The target is a PilZ domain-containing protein from the Bacillaceae. The site of interest lies where a β-strand runs beside a helix and the loop leading into it. It offers a mixture of aliphatic side chains, acidic groups and backbone available for hydrogen bonding.

Target sequence: MLYKRNEYFRYTFEEPFKATFRLIKDASETSPEEISKKGNCKMIDISPKGVKMYSELFIAIDKLNHVELQFQLDETPMQIIGEFIWSRRQKEGFEYGVRLMGDEVSESLIISELKSRRKKELELKK

The binder is an antibody Fv, and its starting sequences are: VH: EVQLVESGGGLVKPGGSLKLSCAASGFKFKIYFMSWVRQTPEKRLEWVATIERDGDVTYYPDSVKGRFTISRDNAKNSLYLQMSSLRSEDTAMYYCARHPPFSILAGQMLYWGQGTSVTVSS VL: EIVLTQSPALMAASPGEKVTITCSVSLSQSSKFLFWYQQKSETSPKPWIYGADKLMSGVPVRFSGSGSGTSYSLTISSMEAEDAATYYCQQSKDSPTTFGGGTKLEIK

Co-folded model of the target and the binder:
């Protein structure tokens, strides 16, 4: 478990955490806004403000700015919009850094769900 | 600074139609779910409609379903409410409201406009 | 459809008094789905408390929220003149999202 002073804390999953996503292609003068079908990904870590995710799918993040992420950390299913910040090739896929576009309500909920998840993890290890 | 400015309210007879507009500024309009909420003369608050960020999915309570249509124009940063078959119980102040960009748990309306008044009377 | 019942509908308090406003929800729910708004005369509602007990930025610390299941409350530890307003609760657990009938709080 990692903690960063100015981003509260960053939670690293012991195993990559299953999530789904949809890609959002911004509207242009020549084409409408498009939303992809659901794809599968795995979250490597999460904080109230960001996610590192892995997918075998190549995403041209300079043309596809936004992503809708769906996941459930504890009791509450979440569906939040994010912005791709960076990508990194891996041997069999890609890692992507995603900034979550939330507010104080969504950030508080993420923190609450992570704390509950961690408490349950510690109880199981006893 | 986030601003939501409603317009298009007025006096209309029962059975009539009216189209409300909401001009948004100070934020990236297209990534937010938007809603209309009304406040009756008795000061009751009532949710009227929600539209997802791309405009393809809309939600309505039974009281207005089939009579009201929410729409948006992301290029103009504008939200609309087309009202038809108006009834006296539709008399209210109509507010444009922005949700958080967090759809499933984002039932709270974080920013509200000043409202536009609709009166349905003979 | 989930019904929210607020009590009292109208009350007054002197400066310094403790104020408690209640919101009863017709079906038990997680406190995550309960919100409070403050509305002053001639203005739109302002978000005030989220997740039943968390203050929005800028809300004075004399305000607090509590509750779970079907019973929630908003408390002002020491009434100030600027707290005179109408307060609404909202549930977002089920569609349609619904609001309480409001509690009008006046200064004596």
């Amino acid at each position: 478990m990692l903690y960063k002073r100015n981003e509260y804390f960053r939670y690293t999953f012991e195993e990559p955490f299953k999530a789904t996503f949809r890609l959002i292609k911004d509207a242009s003068e020549t084409s409408p806004e498009e939303i992809s079908k659901k794809g599968n990904c795995k979250m490597i870590d999460i904080s109230p403000k960001g996610v590192k995710m892995y997918s075998e799918l190549f995403i041209a993040i300079d043309k596809l700015n936004h992503v809708e992420l769906q996941f459930q950390l504890d009791e509450t299913p979440m569906q939040i919009i994010g912005e791709f910040i960076w990508s990194r090739r891996q041997k069999e896929g890609f890692e992507y850094g995603v900034r979550l576009m939330g507010d104080e309500v969504s950030e508080s909920l993420i923190i609450s769900e992570l704390k509950s998840r961690r408490k349950k993890e510690l109880e199981l290890k006893k | 600074e986030v601003q939501l400015v409603e317009s298009g309210g007025g006096l209309v007879k029962p059975g009539g139609s009216l189209k409300l507009s909401c001009a948004a500024s100070g934020f990236k309009f297209k990534i937010y779910f938007m809603s209309w909420v009304r406040q009756t003369p008795e000061k009751r608050l009532e949710w009227v409609a929600t539209i997802e960020r791309d405009g393809d999915v809309t939600y309505y309570p039974d009281s207005v379903k089939g009579r009201f249509t929410i729409s948006r124009d992301n290029a103009k940063n504008s939200l609309y409410l087309q009202m038809s078959s108006l009834r006296s119980e539709d008399t209210a102040m109509y507010y444009c409201a922005r949700h958080p960009p967090f759809s499933i748990l984002a039932g709270q309306m974080l920013y509200w406009g000043q409202g536009t008044s609709v009166t349905v009377s003979s | 459809e989930i019904v929210l019942t607020q009590s009292p509908a109208l009350m007054a308090a002197s400066p310094g008094e403790k104020v408690t406003i209640t919101c009863s929800v017709s079906l038990s729910q997680s406190s995550k789905f309960l919100f409070w708004y403050q509305q002053k005369s001639e203005t739109s509602p302002k978000p005030w408390i989220y997740g039943a007990d968390k203050l929005m930025s800028g809300v004075p610390v004399r305000f607090s929220g509590s509750g779970s299941g079907t019973s929630y409350s908003l408390t002002i530890s020491s009434m100030e003149a600027e707290d005179a307003a109408t307060y609404y609760c909202q549930q977002s657990k089920d569609s349609p999202t619904t609001f309480g009938g409001g509690t009008k709080l006046e200064i004596k």

Numbering runs sequentially along each chain and follows no antibody scheme. Binder residues are marked VH or VL. On the target, the strand spans Met78 to Ile81, the loop Met101 to Asp103, and the relevant stretch of helix Glu104 to Ser112.

All structures and outcomes here are computed predictions, and real binding may differ. Each design applies one or more swaps to the incumbent, the best design so far. The first incumbent is the starting Fv, which has no reliable placement on the target.

## Design 1: VH 31, 102 and 108, VL 57

The first design has serine in place of VH Ile31, leucine in place of VH Phe102, glutamate in place of VH Gln108 and tyrosine in place of VL Ser57. None of the old residues has contacts that can be assigned.

The set is computed to be unfavorable, and the starting Fv stays. The placement remains uncertain, so the structure offers no explanation.

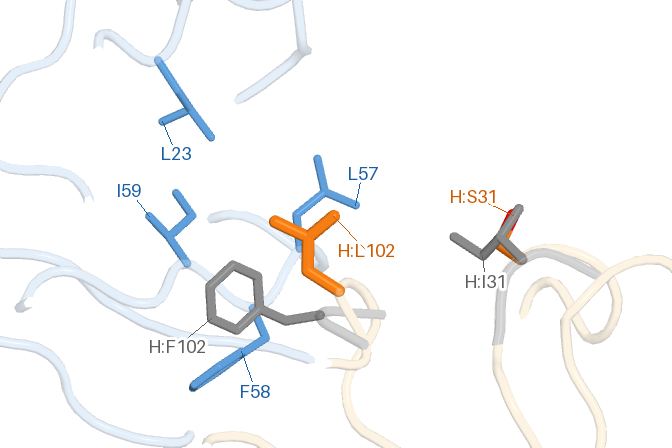
Leucine in place of VH Phe102 and serine in place of VH Ile31, with the old binder laid onto the new pose, showing old side chains in gray, new ones in orange and target Leu23, Leu57, Phe58 and Ile59 in blue. Only one of the repeated predictions is pictured each time, with dashes for its possible hydrogen bonds; only those that persist from model to model count as bonds in the text.

## Design 2: VH 104 and 105, VL 57

Here glutamate stands in place of VH Ile104, methionine in place of VH Leu105 and asparagine in place of VL Ser57. Again the old residues have no defined partners.

These swaps too are computed to be unfavorable and are dropped. The Fv still finds no settled position. An added carboxylate may suit an acidic site poorly, but no contact supports that guess.

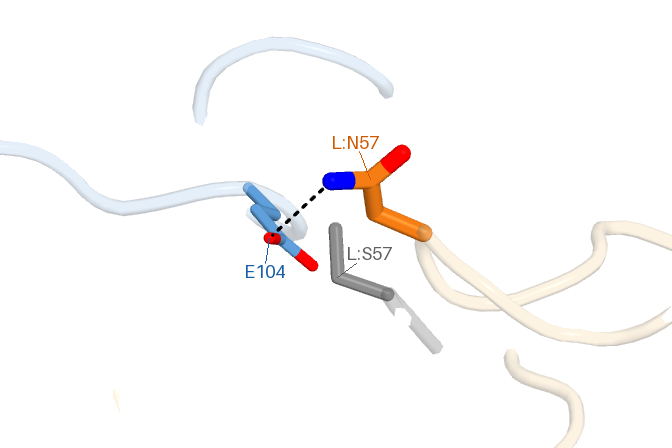
Asparagine in place of VL Ser57, shown with target Glu104.

## Design 3: VH 104

A single swap puts proline in place of VH Ile104, a CDR-H3 residue with no assignable contacts.

Proline is computed to be strongly favorable, and this design becomes the incumbent. The Fv now takes a definite position against the strand, loop and helix, although the proline itself only grazes target Gln79. So light a contact hardly explains so large a gain. Because the proline ring restricts backbone rotation, it more likely holds CDR-H3 in a shape that presents the neighboring residues to the target.

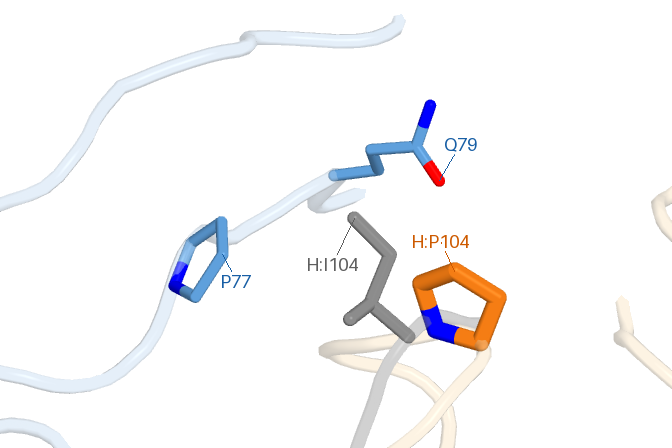
Proline in place of VH Ile104, shown with target Pro77 and Gln79.

## Design 4: VH 31 and 53, VL 33

This design has tyrosine in place of VH Ile31, histidine in place of VH Arg53 and asparagine in place of VL Phe33. The isoleucine rests on target Ile81 and Met101, and the phenylalanine on target Glu75. The arginine forms a salt bridge with target Glu68, hydrogen-bonds to the backbone of target Gln79 and lies against target Ile81.

The combination is computed to be strongly unfavorable, and the defined placement is lost. Histidine, shorter and mostly neutral, probably cannot reproduce the arginine's polar contacts, while tyrosine may crowd the aliphatic patch. The three effects cannot be separated.

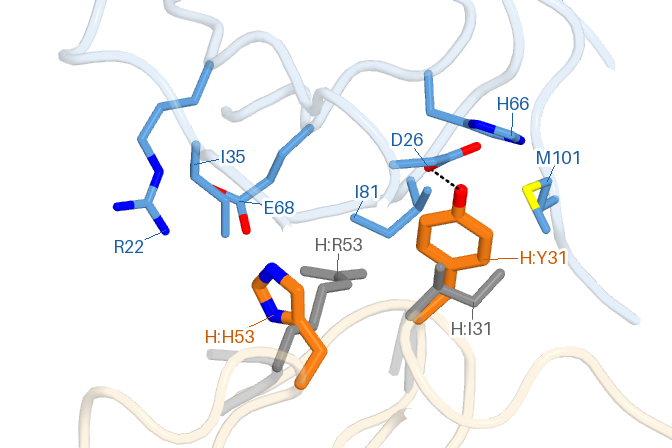
Tyrosine in place of VH Ile31 and histidine in place of VH Arg53, with target residues including Glu68, Ile81 and Met101.

## Design 5: Alanine at VH 101

Alanine goes in place of VH Pro101, whose ring lies against target Asp103.

The swap is computed to be unfavorable and is not kept. Alanine meets target Gly102, and its backbone hydrogen-bonds to target Asp103. VH Lys28 gains a hydrogen bond to target His66, and VH Pro100 reaches target Val105. Meanwhile VL Lys32 leaves target Leu109 and Ser112, and VL Tyr50 leaves target Glu104. The Fv seems to shift, giving up more along the helix than it gains elsewhere.

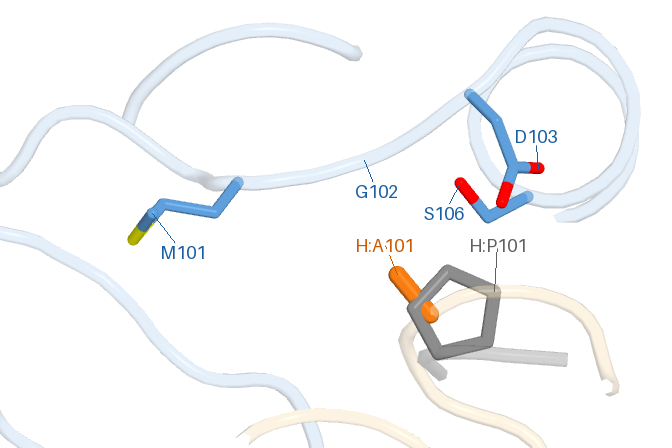
Alanine in place of VH Pro101, shown with target Met101, Gly102, Asp103 and Ser106.

## Design 6: VH 33 and 110, VL 33

The swaps are tyrosine in place of VH Phe33, tyrosine in place of VH Leu110 and isoleucine in place of VL Phe33. In the incumbent, VH Phe33 brushes target Gln79, VH Leu110 sits on target Asp103 and Val105, and VL Phe33 leans on target Glu75.

Together they are computed to be strongly unfavorable, leaving no dependable pose. A rigid phenol may fit badly where leucine meets the start of the helix, though either of the other swaps could contribute.

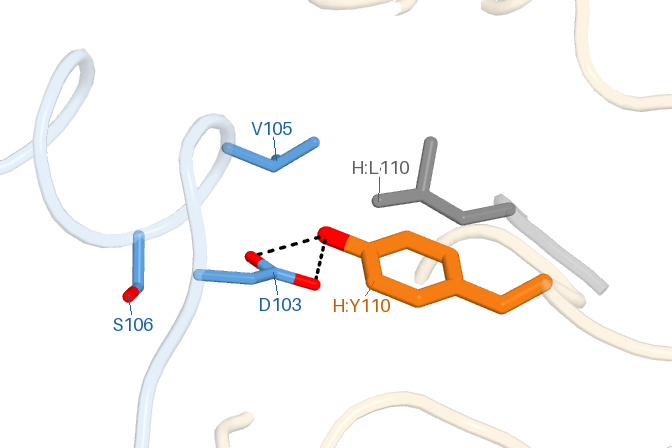
Tyrosine in place of VH Leu110, shown with target Asp103, Val105 and Ser106.

## Design 7: VL 54

Arginine is tried in place of VL Lys54, a CDR-L2 residue in marginal contact with target Ser108.

Although it preserves the charge, the swap is computed to be strongly unfavorable, and the Fv can no longer be placed with confidence. The lysine's slight contact does not account for this.

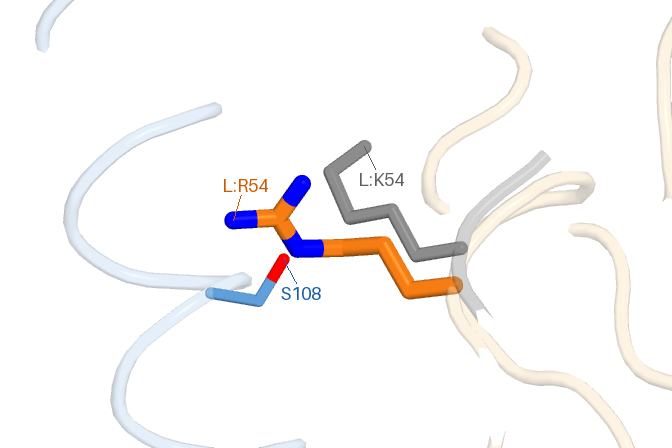
Arginine in place of VL Lys54, shown with target Ser108.

## Design 8: Valine at VH 101

Still working from design 3, this variant has valine in place of VH Pro101, which touches target Asp103.

Valine is computed to be unfavorable. It contacts target Ile81 and makes backbone hydrogen bonds to target Asp103 and Ser106. As with alanine, VH Lys28 gains a hydrogen bond to target His66 while VL Lys32 loses target Ser112. In this setting, the loop shape imposed by proline may be worth more than the added hydrogen bonds.

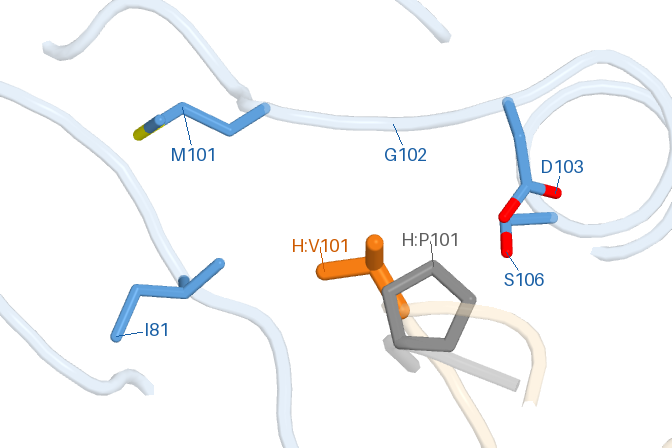
Valine in place of VH Pro101, with target residues including Ile81, Asp103 and Ser106.

## Design 9: Tyrosine at VH 101

Next comes tyrosine in place of VH Pro101, at the same contact with target Asp103.

This swap is computed to be strongly unfavorable. Unlike alanine and valine, tyrosine leaves the complex without a clear arrangement, which suggests that the space beside the target loop is too small for an aromatic ring.

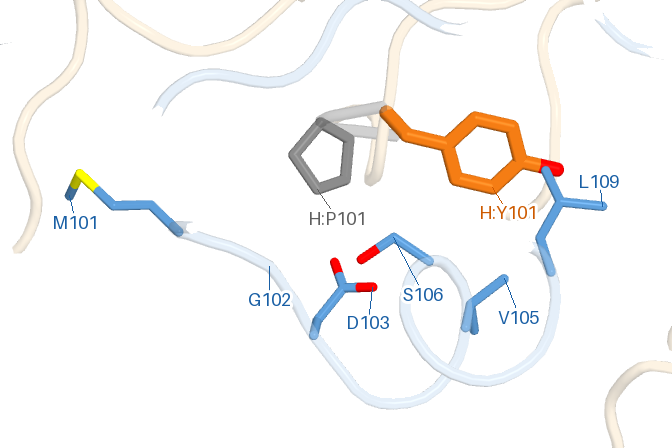
Tyrosine in place of VH Pro101, with target residues including Met101, Asp103, Val105 and Ser106.

## Design 10: VH 101 and 102, VL 31 and 54

This design combines alanine in place of VH Pro101, isoleucine in place of VH Phe102, threonine in place of VL Ser31 and arginine in place of VL Lys54. The proline touches target Asp103. The phenylalanine pairs backbone to backbone with target Gln79 and rests on target Ile80 and Ser106. The serine has no steady partner, and the lysine skims target Ser108.

The combination is computed to be favorable, and all four swaps pass into the new incumbent. VH Ile102 keeps the backbone bond and lies against target Ser106 and Leu109, while VL Phe33 gains target Thr76 and Leu109. VH Ala101 and VL Arg54 touch the target only lightly, and VL Thr31 makes no lasting contact.

The alanine and arginine are each unfavorable alone, so their effects appear to depend on context. Isoleucine's fit between strand and helix is a plausible source of the gain, but no design isolates it.

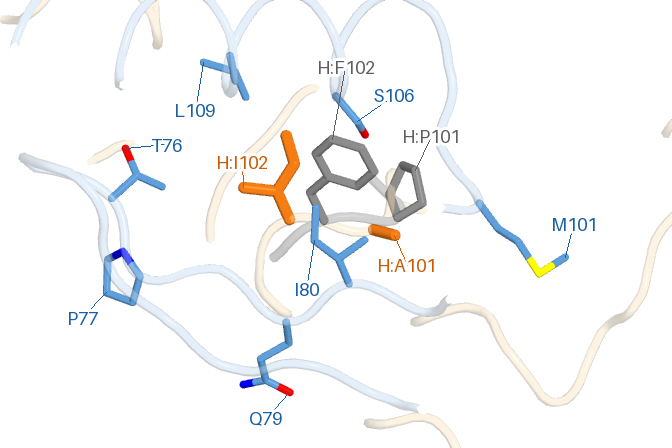
Isoleucine in place of VH Phe102 and alanine in place of VH Pro101, with target residues including Gln79, Ile80, Ser106 and Leu109.

## Design 11: VL 32

Tyrosine is put in place of VL Lys32. In the incumbent, this CDR-L1 lysine forms salt bridges with target Asp74, Glu75 and Glu113, and lies along target Leu109, Ser112 and Glu113.

The change is computed to be unfavorable, so lysine stays. Tyrosine settles on target Ser108, Ile111 and Ser112 and hydrogen-bonds to target Lys115. VL Lys93 picks up a salt bridge with target Glu75, while VH Asp54 loses touch with target Ile35. The new contacts probably fail to repay the removal of a positive charge from an acidic cluster.

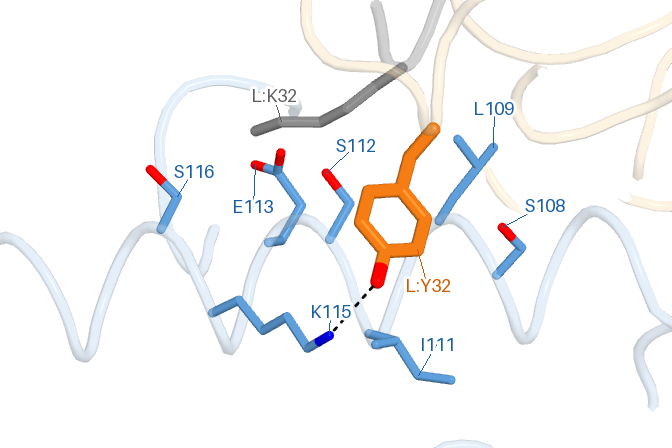
Tyrosine in place of VL Lys32, with target residues including Ser108, Ile111, Ser112, Glu113 and Lys115.

## Design 12: VH 32 and 33, VL 33

Three aromatic residues are exchanged, with leucine in place of VH Tyr32, aspartate in place of VH Phe33 and asparagine in place of VL Phe33. The tyrosine has no steady contact, VH Phe33 rests on target Gln79, and VL Phe33 on target Thr76 and Leu109.

The trio is computed to be favorable and is carried forward, yet none of the new side chains holds a steady contact. VH Arg53 gives up target Glu68 and the target Gln79 backbone for a salt bridge with target Glu33, and VH Ala101 closes on target Gly102. VH Asp54 loses its salt bridge with target Arg22 and ends up near the like charge of target Glu33.

Removing the rings may let the Fv reseat itself, though no one swap can be credited. The same asparagine appears in design 4, a reminder that an unfavorable set does not condemn each member.

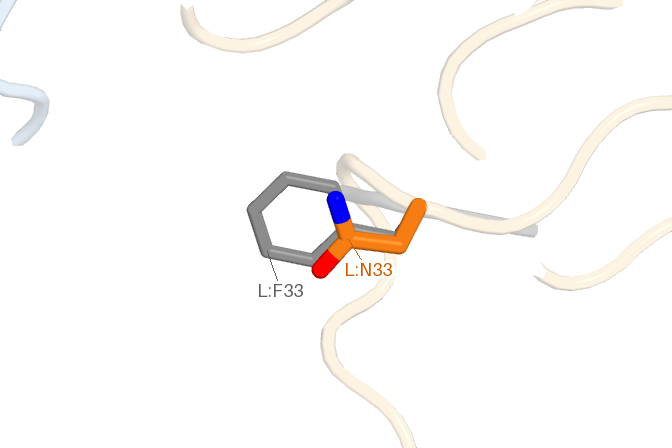
Asparagine in place of VL Phe33, with the old binder laid onto the new pose and no target residue near enough to draw.

## Design 13: VH 28, 102 and 104

This variant has glutamate in place of VH Lys28, arginine in place of VH Ile102 and valine in place of VH Pro104. The lysine lies on target Met101. The isoleucine now nestles among target Met78, Ile80, Ser106, Leu109 and Ile110, and the proline covers target Thr76, Met78 and Leu109.

The result is computed to be strongly unfavorable, with no trustworthy placement. Arginine would bring a charge into a largely nonpolar groove, and valine removes the proline that first settled the pose. Either could be costly, as could the charge reversal at VH 28.

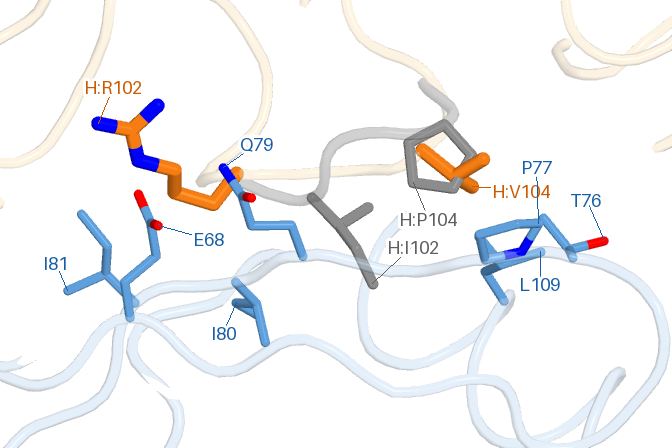
Arginine in place of VH Ile102 and valine in place of VH Pro104, laid onto the earlier pose, with target residues including Thr76, Gln79, Ile80 and Leu109.

## Design 14: VH 31 and 110, VL 57

The swaps are leucine in place of VH Ile31, phenylalanine in place of VH Leu110 and threonine in place of VL Ser57. VH Ile31 contacts target Ile81 and Met101, and VH Leu110 contacts target Asp103 and Val105. The serine lies against target Glu104 and hydrogen-bonds to it through the backbone.

Modest as they look, these swaps are computed to be strongly unfavorable, and design 12 remains the incumbent. Phenylalanine adds a contact with target Glu104, and threonine adds a hydrogen bond to it. However, VH Leu31 misses target Ile81, VH Pro100 leaves target Val105, and VH Ile102 leaves target Ile110. Central nonpolar packing seems to be traded for less useful contacts at the rim.

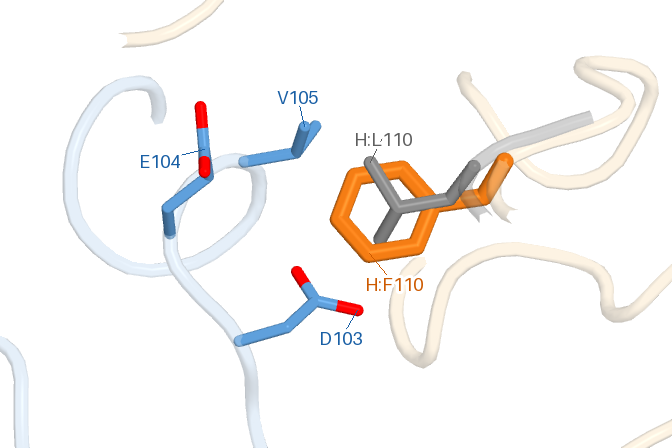
Phenylalanine in place of VH Leu110, shown with target Asp103, Glu104 and Val105.

## Design 15: VH 54

Serine goes in place of VH Asp54, whose carboxylate in CDR-H2 sits close to that of target Glu33.

The swap is computed to be favorable and is kept. Serine makes only glancing contact with target Glu33, so the gain most likely comes from relieving repulsion next to the salt bridge made by VH Arg53.

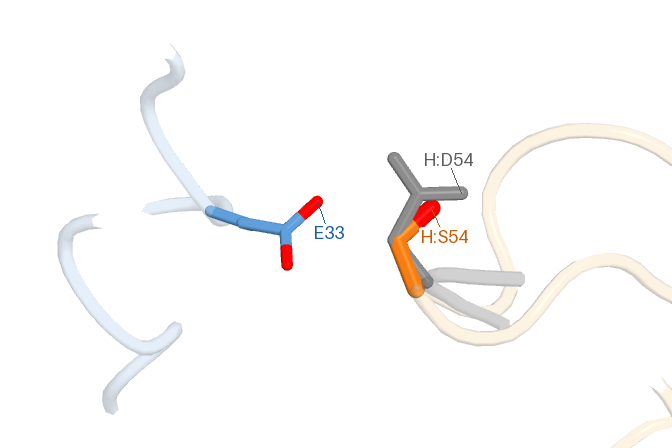
Serine in place of VH Asp54, shown with target Glu33.

## The resulting interface

Design 15 is the best overall. It is computed to be far more favorable than the starting Fv, and its interface is predicted with confidence. It carries VH Leu32, Asp33, Ser54, Ala101, Ile102 and Pro104, together with VL Thr31, Asn33 and Arg54.

Final sequences: VH: EVQLVESGGGLVKPGGSLKLSCAASGFKFKILDMSWVRQTPEKRLEWVATIERSGDVTYYPDSVKGRFTISRDNAKNSLYLQMSSLRSEDTAMYYCARHPAISPLAGQMLYWGQGTSVTVSS VL: EIVLTQSPALMAASPGEKVTITCSVSLSQSTKNLFWYQQKSETSPKPWIYGADRLMSGVPVRFSGSGSGTSYSLTISSMEAEDAATYYCQQSKDSPTTFGGGTKLEIK

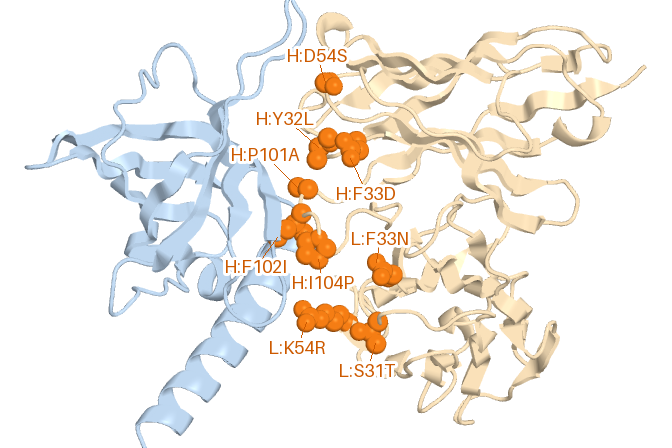
The whole final complex, with the target in pale blue, the binder in pale orange and side chains that differ from the start as orange spheres.

The predictions favor a constrained, largely aliphatic CDR-H3 lying between strand and helix. Proline at VH 104 has the clearest support, and it rests on target Thr76, Met78 and Leu109. VH Ile102 fills the groove lined by target Met78, Ile80, Ser106 and Leu109, while VH Ser103 pairs with the backbone of target Gln79. VH 101 calls for a compact residue, proline or alanine according to context.

Around this core, the modelled interface gathers VH Pro100, Leu105 and Leu110 and VL Tyr50 and Met56 about target Val105, and sets VH Ile31 on target Ile81 and Met101. The rim is polar. VH Lys30, Arg53 and Arg98 pair with target Asp26, Glu33 and Asp103, respectively, and VL Lys32, Arg54 and Ser57 hydrogen-bond to target Thr76, Ser112 and Glu104. Lysine is preferred to tyrosine at VL 32, and neutral serine to aspartate at VH 54.

The predictions disfavor an aromatic ring at VH 101 and a carboxylate facing target Glu33. On the weaker evidence of combined swaps, they also disfavor a charge at VH 102, aromatic bulk at VH 110, and replacement of VH Ile31 or Arg53. An added hydrogen bond is not expected to help when packing elsewhere is lost to make it.